Mutating a nanobody against a bacterial iron-trafficking protein

The surface this nanobody covers is part loop and part helix: a proline-rich loop, a helical face mixing aromatic and polar side chains, and a second loop beyond it. It belongs to a probable Fe(2+)-trafficking protein from bacteria.

Target sequence: MADTVFCVKTQKEGEKLPRPPFPNELGQRIHDSISQDGWRLWIAHSTMLINEFRIDVSSKQGTEFLLKQCEEFFFGEGSELPPDFKPADASEDGEGS

Starting nanobody: EVQLVESGGGLVQAGGFLRLSCELRGSTSSLGPMAWFRQAPGKEREFVAGMSRSTHYAEFVKGRFTISRDNAKSTVYLQMSSLKPEDTAIYFCARANFPTAYDLEENFAYWGRGTQVTVSS

The predicted pose of the binder on its target:
């Protein structure tokens, strides 16, 4: 019925999202490696972030913050961004080389 | 705790109009990305209209329905006109935590209980 994926967040096989949640590279990456259960964890986590930091979800700044937190939540090494944001122009895992 | 409370449903004649309201309660932040979905008996829930930085409409309702908001009242509206019997459904208000695929219901964090709209011929 529904496709499954090994979810890197839950460390279990689970049902995939029907489509990528964003129309960009991050959305495709999530669709390829995060289950619906993993996605629900992000929904709960983002709800906590919005409440704790009083994020304005209608603002550009709030949206950009939440998208960055989403990437960190699923794929981050747990670190803050460096002072110079590393562009996706190289040479790291997966995309690099 | 965030709650969504729909109102404004009811029975209306074909060709008529209704305004649905959805009040966001339990939050001091802005409305954020909001949407209306509907579900007719025996059918899957389907996207109707959404609003974040811009508005989006399902093709079958574009031109007849208008989504709008009043930030001071933390309320989003669906103004429905030229109603048809096929518009009969339970209409649900939903809120996402950030802009996503606006017609994918898995992206919405909060849902109201729904309000019934019945359009008689």
């Amino acid at each position: 019925m529904a496709d499954t994926v090994f979810c890197v967040k839950t460390q279990k096989e689970g049902e995939k999202l029907p489509r990528p949640p964003f129309p960009n590279e991050l959305g495709q990456r999530i669709h390829d490696s995060i289950s619906q259960d993993g996605w629900r964890l992000w929904i709960a986590h983002s709800t906590m972030l919005i409440n704790e930091f009083r994020i304005d979800v209608s603002s550009k700044q709030g949206t950009e913050f939440l998208l960055k937190q989403c990437e960190e939540f699923f794929f981050g090494e747990g670190s803050e961004l460096p002072p110079d944001f590393k562009p996706a122009d190289a040479s790291e895992d997966g995309e690099g080389s | 705790e965030v709650q969504l409370v729909e109102s404004g449903g009811g029975l209306v004649q074909a060709g008529g109009f209704l305004r649905l309201s959805c009040e966001l309660r339990g939050s001091t932040s802005s409305l954020g990305p909001m949407a209306w979905f509907r579900q007719a008996p025996g059918k899957e829930r389907e996207f109707v209209a959404g609003m974040s930085r811009s508005t989006h409409y399902a093709e079958f309702v574009k031109g007849r329905f208008t989504i709008s908001r009043d930030n001071a009242k933390s309320t989003v509206y669906l103004q429905m006109s030229s109603l048809k019997p096929e518009d009969t459904a339970i209409y649900f208000c939903a809120r996402a935590n950030f802009p996503t695929a606006y017609d994918l219901e898995e992206n919405f964090a909060y849902w109201g209980r729904g309000t019934q709209v019945t359009v008689s011929s």

Every structure and effect described here comes from computer modelling, not from measurement. Residues are numbered sequentially along each chain, without an antibody numbering scheme.

The nanobody starts with its CDR3 loop lying across the target's proline-rich stretch, P18 to F22, and the helical surface around W39, while CDR1 reaches target D56 and S58. Each mutant is made from the baseline, meaning the best design so far, and compared with it. Mutations are always in the binder.

Would the R95->Y mutant be expected to bind the target more weakly than the baseline, or more strongly? Prediction: more weakly, most likely. R95, at the start of CDR3, only grazes target V57, and with tyrosine there the model cannot place the binder confidently. So small a contact hardly explains the loss; the arginine may help shape the loop. The baseline stays.

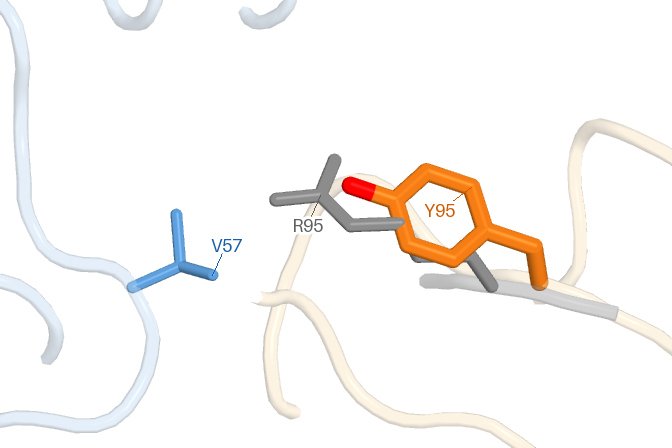
R95->Y beside target V57, with the old side chain in gray, the new one in orange and target residues in blue. Dashes in these pictures mark polar contacts in a single prediction; the text follows the consensus of the predictions, so the two can differ.

Is Y110->L deleterious to binding? Prediction: no, it is about neutral. Y110, at the far end of CDR3, brushes target T47, and leucine makes no lasting contact. Elsewhere, binder T100 and A101 gain contacts with target P21, and binder N107 with target W39, without net benefit. The ring seems dispensable, but the mutation is not carried forward.

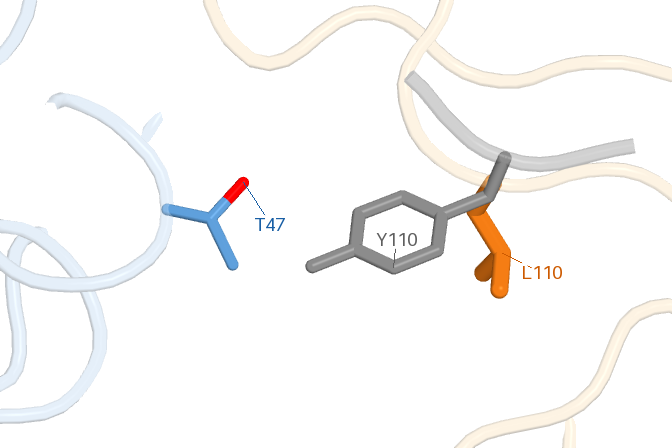
Y110->L near target T47.

In the model, does L104->K tighten or loosen the complex? Prediction: it loosens it greatly. Binder L104 in CDR3 rests against target P18 and R19, whereas the lysine mutant has no reliable pose. A plausible reason is that a branched, nonpolar side chain suits the proline ring, while lysine brings a positive charge close to an arginine. Leucine stays.

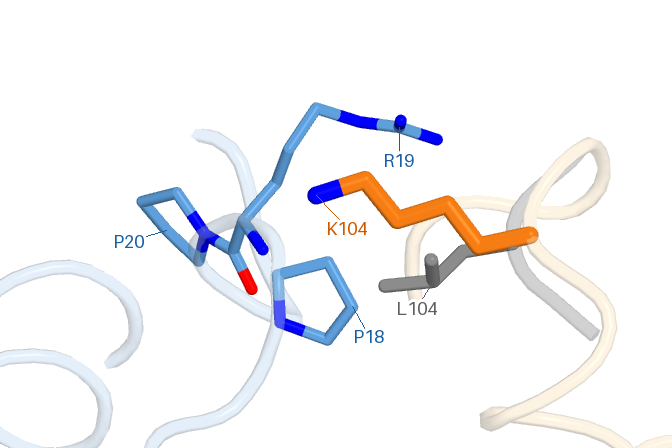
L104->K laid onto the earlier design's pose, with target P18, R19 and P20.

Is complex formation favoured or disfavoured by N97->G/F98->V? Prediction: disfavoured. In CDR3, binder N97 hydrogen-bonds to target S46, T47 and the I43 backbone, and leans on I50. Its neighbour F98 sits among target F22, W39, W42 and L66. The mutant's placement is uncertain. Glycine removes the polar side chain and valine shrinks the hydrophobic one, so either could be responsible. Neither is kept.

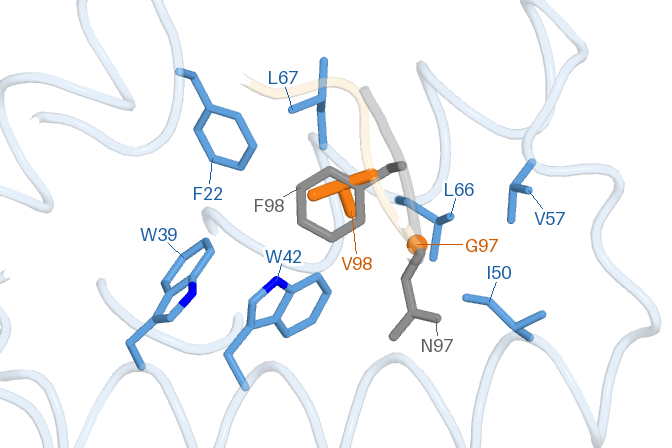
N97->G/F98->V with target residues including F22, W39, W42, I50 and L66.

Should the A101->P mutant bind more weakly than the baseline, or more strongly? Prediction: probably neither; the two are roughly equal. Binder A101 in CDR3 makes a backbone-to-backbone hydrogen bond with target P21. Proline, which has no backbone NH, trades this for packing against P21. Binder L104 also reaches P21, while T100 leaves target F22. The changes appear to cancel, and alanine stays.

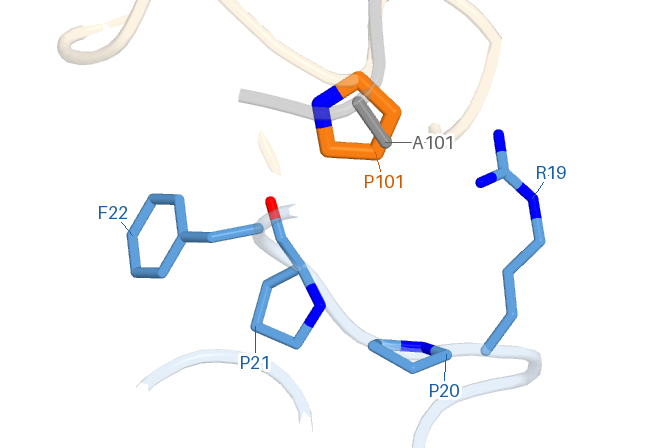
A101->P beside target R19, P20, P21 and F22.

Does N97->L harm binding? Prediction: yes, severely. Leucine is close to asparagine in size, but its side chain cannot hydrogen-bond to target S46, T47 or the I43 backbone, and the model finds no convincing arrangement for the complex. This suggests that the patch needs a polar partner, despite the isoleucines flanking it. The baseline is unchanged.

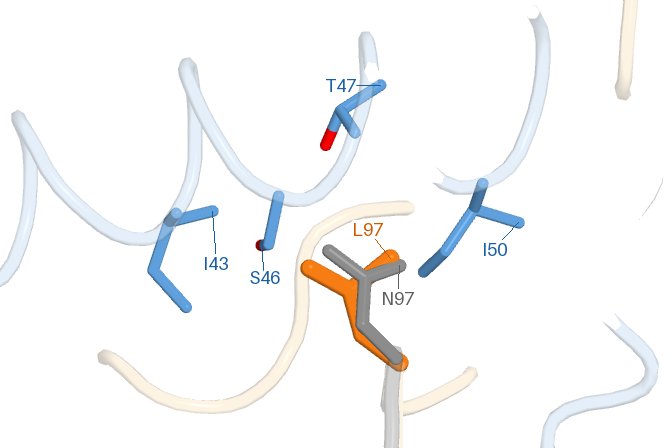
N97->L facing target I43, S46, T47 and I50.

Does F98->M tighten or loosen the modelled complex? Prediction: it tightens it. Methionine keeps the phenylalanine's contacts with target F22, W42 and L66, gives up W39 and gains L67. A flexible nonpolar chain may adapt well to this hydrophobic pocket, reaching a leucine that the rigid ring misses. F98->M becomes the baseline.

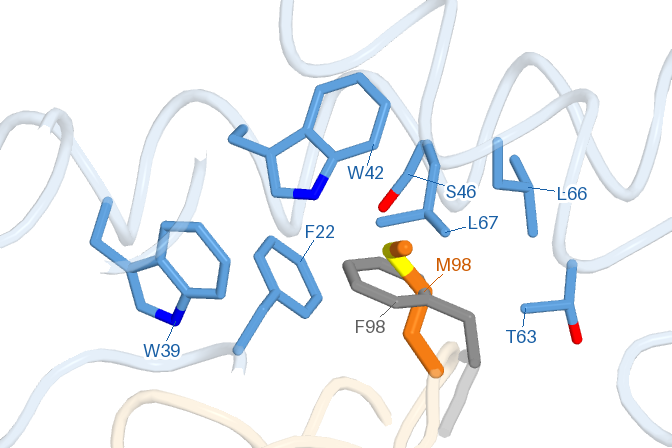
F98->M among target residues including F22, W39, W42, L66 and L67.

Does N97->L/T100->V favour or disfavour complex formation? Prediction: it strongly disfavours it. In the baseline, binder N97 bonds to target S46 and T47, and T100 in CDR3 lies against target F22 and W39. Both mutations replace a polar group with hydrocarbon, and no trustworthy pose emerges. N97->L was already damaging alone, so this says little about valine. The pair is dropped.

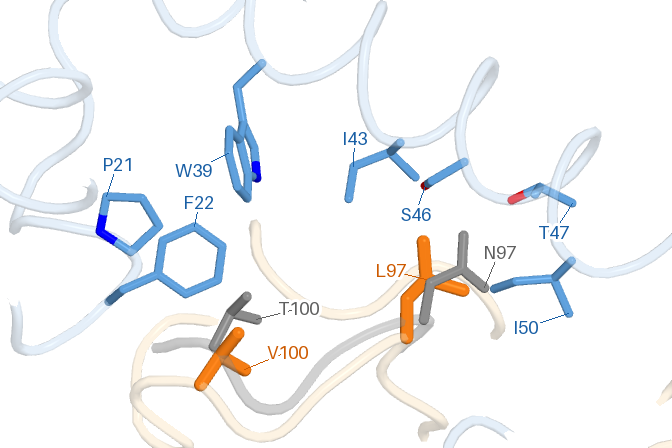
N97->L/T100->V with target residues including F22, W39, S46, T47 and I50.

Would N97->D/L104->K be expected to weaken or strengthen binding? Prediction: weaken it, by a wide margin. The baseline has binder N97 bonded to target S46 and T47, and L104 against target P18; the mutant cannot be positioned with confidence. Aspartate adds a charge and loses the amide's ability to donate hydrogen bonds, but the lysine alone was enough for a large predicted loss earlier, so aspartate's share is unknown. Neither is retained.

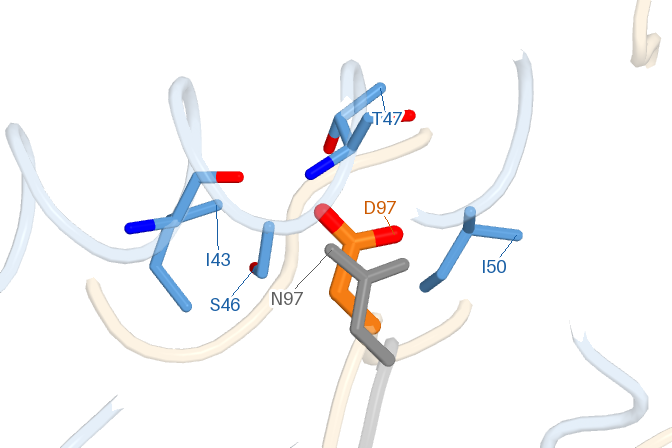
N97->D laid onto the earlier design's pose, with target I43, S46, T47 and I50.

Is N107->S detrimental to binding? Prediction: no, it is highly advantageous. At this CDR3 position, both asparagine and serine hydrogen-bond to target W39. The new contact is elsewhere, with binder L104 now packing against target P21. Perhaps the shorter side chain lets CDR3 settle closer to the proline-rich loop, though the contacts only partly explain a gain this large. N107->S joins F98->M in the baseline.

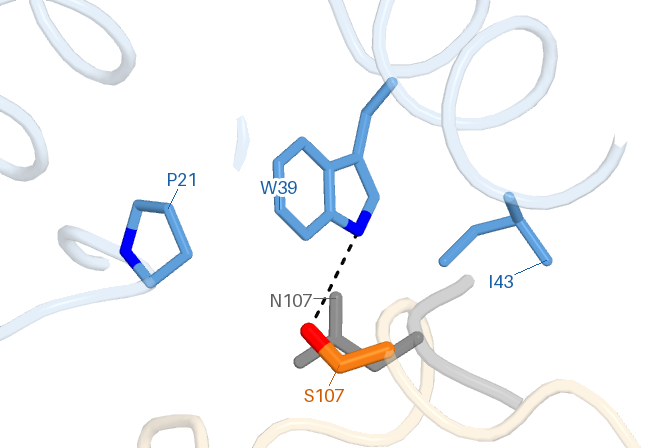
N107->S beside target P21, W39 and I43.

In the model, is the complex tighter or looser with S107->F? Prediction: much looser. Phenylalanine packs against target L17, P21 and W39 but forfeits the hydrogen bond to W39, and the binder shifts. Binder L104 leaves target P21, and in CDR1, S29 and S30 lose their contacts with target D56 and S58. The ring seems too bulky to fit without disturbing the wider interface. Serine stays.

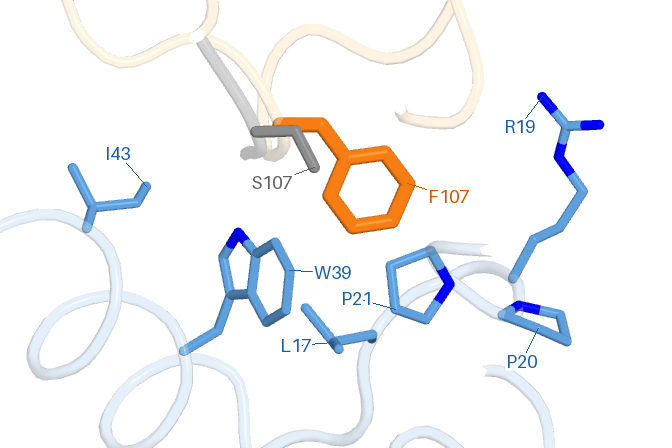
S107->F with target residues including L17, P21 and W39.

Is complex formation helped or hindered by P99->M/A101->R? Prediction: greatly hindered. At CDR3 position 99, methionine touches target T63 just as proline does. Binder R101 keeps the backbone bond to target P21 and packs against it, but brings its positive charge near target R19. Binder S107 also loses its bond to target W39. Charge repulsion is one candidate and the loss of proline's stiffness another; this mutant cannot separate them, and it is set aside.

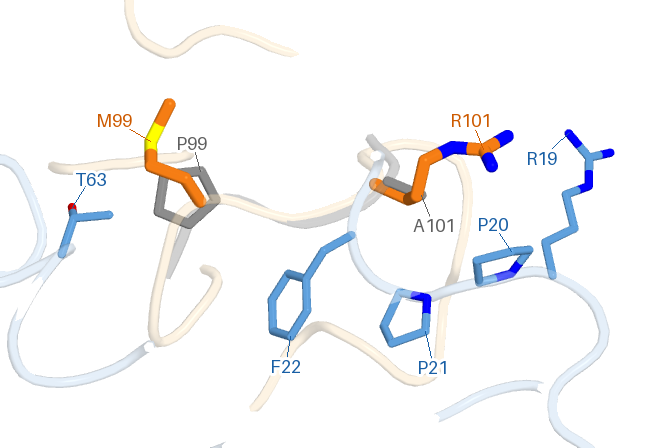
P99->M/A101->R with target residues including R19, P21 and T63.

Is the T100->Y mutant likely to bind more weakly than the baseline, or more strongly? Prediction: more weakly. Binder T100 touches target F22. Tyrosine keeps that contact, adds W39 and I43, and hydrogen-bonds to W42, but binder M98 loses its own contact with target W42. The larger residue appears to compete with its neighbour for the same pocket, so extra contacts bring no benefit. Threonine stays.

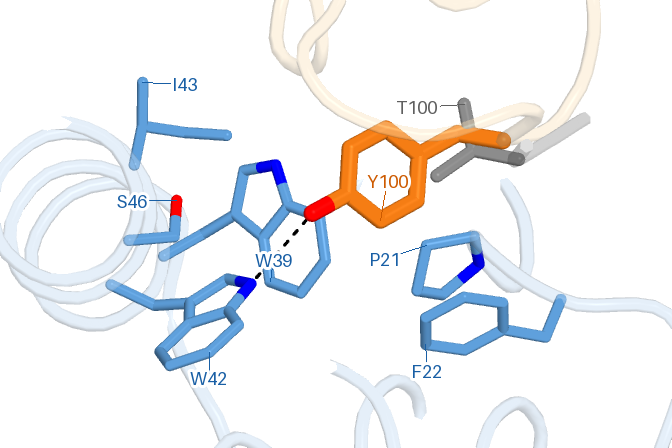
T100->Y among target residues including F22, W39, W42 and I43.

Is R53->S deleterious to binding? Prediction: no, it is roughly neutral. Binder position 53 is in CDR2, and neither arginine nor serine makes a persistent contact with the target. Removing a charge away from the interface seems to matter little, and the baseline keeps its arginine.

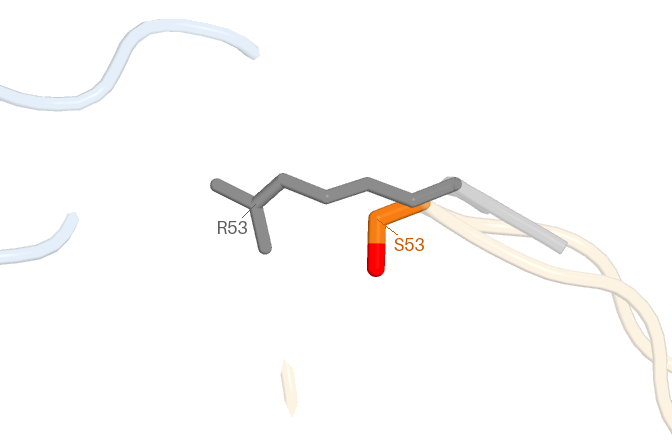
R53->S, with no target residue close enough to be drawn.

Does S30->G/M98->F tighten or loosen the modelled complex? Prediction: it tightens it. In CDR1, glycine gives up serine's hydrogen bond to target S58 and only skims D56, V57 and S58. The restored binder F98 contacts target F22, W39, W42 and I43, where methionine contacted F22, W42, L66 and L67. Binder T100 swaps its packing on target F22 for a hydrogen bond to the P21 backbone.

Methionine was preferred earlier, so the gain may come from the glycine, or the ring may fit better now that serine occupies binder position 107. Neither mutation can be credited alone, and both enter the baseline.

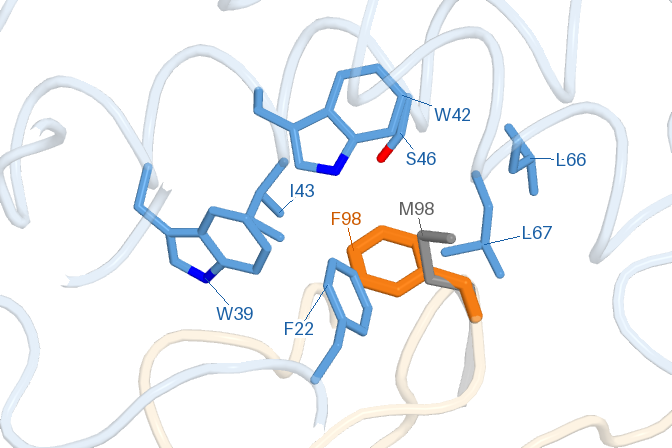
M98->F among target residues including F22, W39, W42 and I43.

On this baseline, is complex formation favoured or disfavoured by N97->L? Prediction: strongly disfavoured. This time the leucine can be placed, lying against target T47 and I50, but the hydrogen bonds to S46 and T47 are gone. Binder S29 and D103 also lose their packing against target D56 and R19, respectively. Nonpolar contact appears to be a poor substitute for those bonds, and asparagine stays.

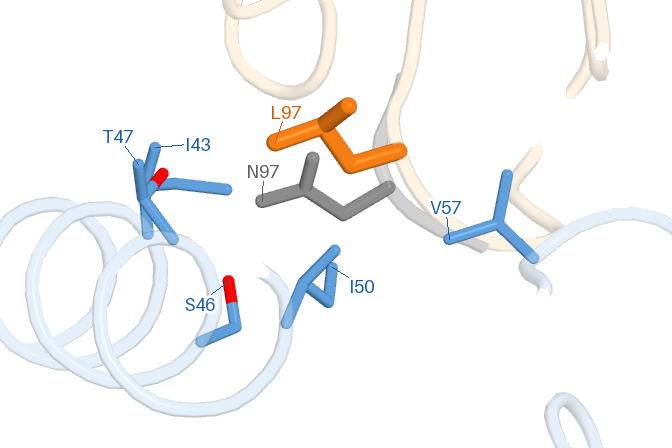
N97->L with target I43, S46, T47, I50 and V57.

Would the S107->D mutant be expected to bind more weakly or more strongly? Prediction: far more weakly. Aspartate still hydrogen-bonds to target W39 and also packs against it. However, binder A101 loses its packing against target P21, and binder E106 loses target L17 and P18. A negative charge may be costly in this largely nonpolar spot, especially beside the binder's own E106. Serine is retained.

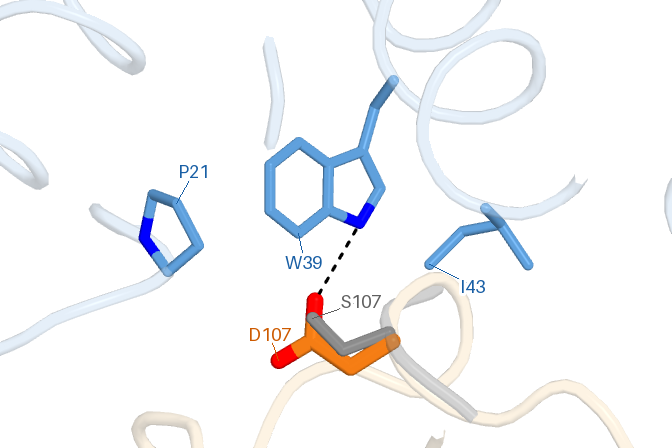
S107->D beside target P21, W39 and I43.

The best design overall is the starting nanobody with S30->G/N107->S, position 98 having returned to phenylalanine. It is predicted to bind far better than the start, and its interface is modelled with confidence.

Final nanobody: EVQLVESGGGLVQAGGFLRLSCELRGSTSGLGPMAWFRQAPGKEREFVAGMSRSTHYAEFVKGRFTISRDNAKSTVYLQMSSLKPEDTAIYFCARANFPTAYDLEESFAYWGRGTQVTVSS

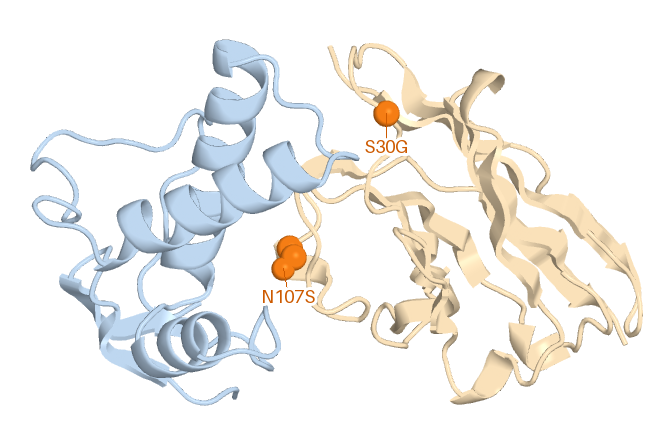
The whole final complex, with the target in pale blue, the binder in pale orange and the side chains that differ from the start as orange spheres.

For this target, the predictions favour an interface carried by CDR3. Binder position 97 wants asparagine's polar amide facing target S46 and T47. Position 98 wants a large hydrophobic residue, phenylalanine or methionine, against target F22 and W42. Position 104 suits leucine on target P18 and P21, and position 107 does best with a small, uncharged serine bonding to target W39.

Around these, the favoured design keeps binder R95, a compact T100 and A101 along target P21, the salt bridge from binder D103 to target R19, and binder E106 against target L17 and P18, though D103 and E106 are never mutated. Binder positions 53 and 110 look tolerant, and glycine at 30 is supported only as part of a pair.

The predictions argue against leucine at binder position 97, a bulky ring at 100 or 107, a negative charge at 107, and probably any positive charge near target R19. They favour side chains that fit while leaving their neighbours' contacts intact.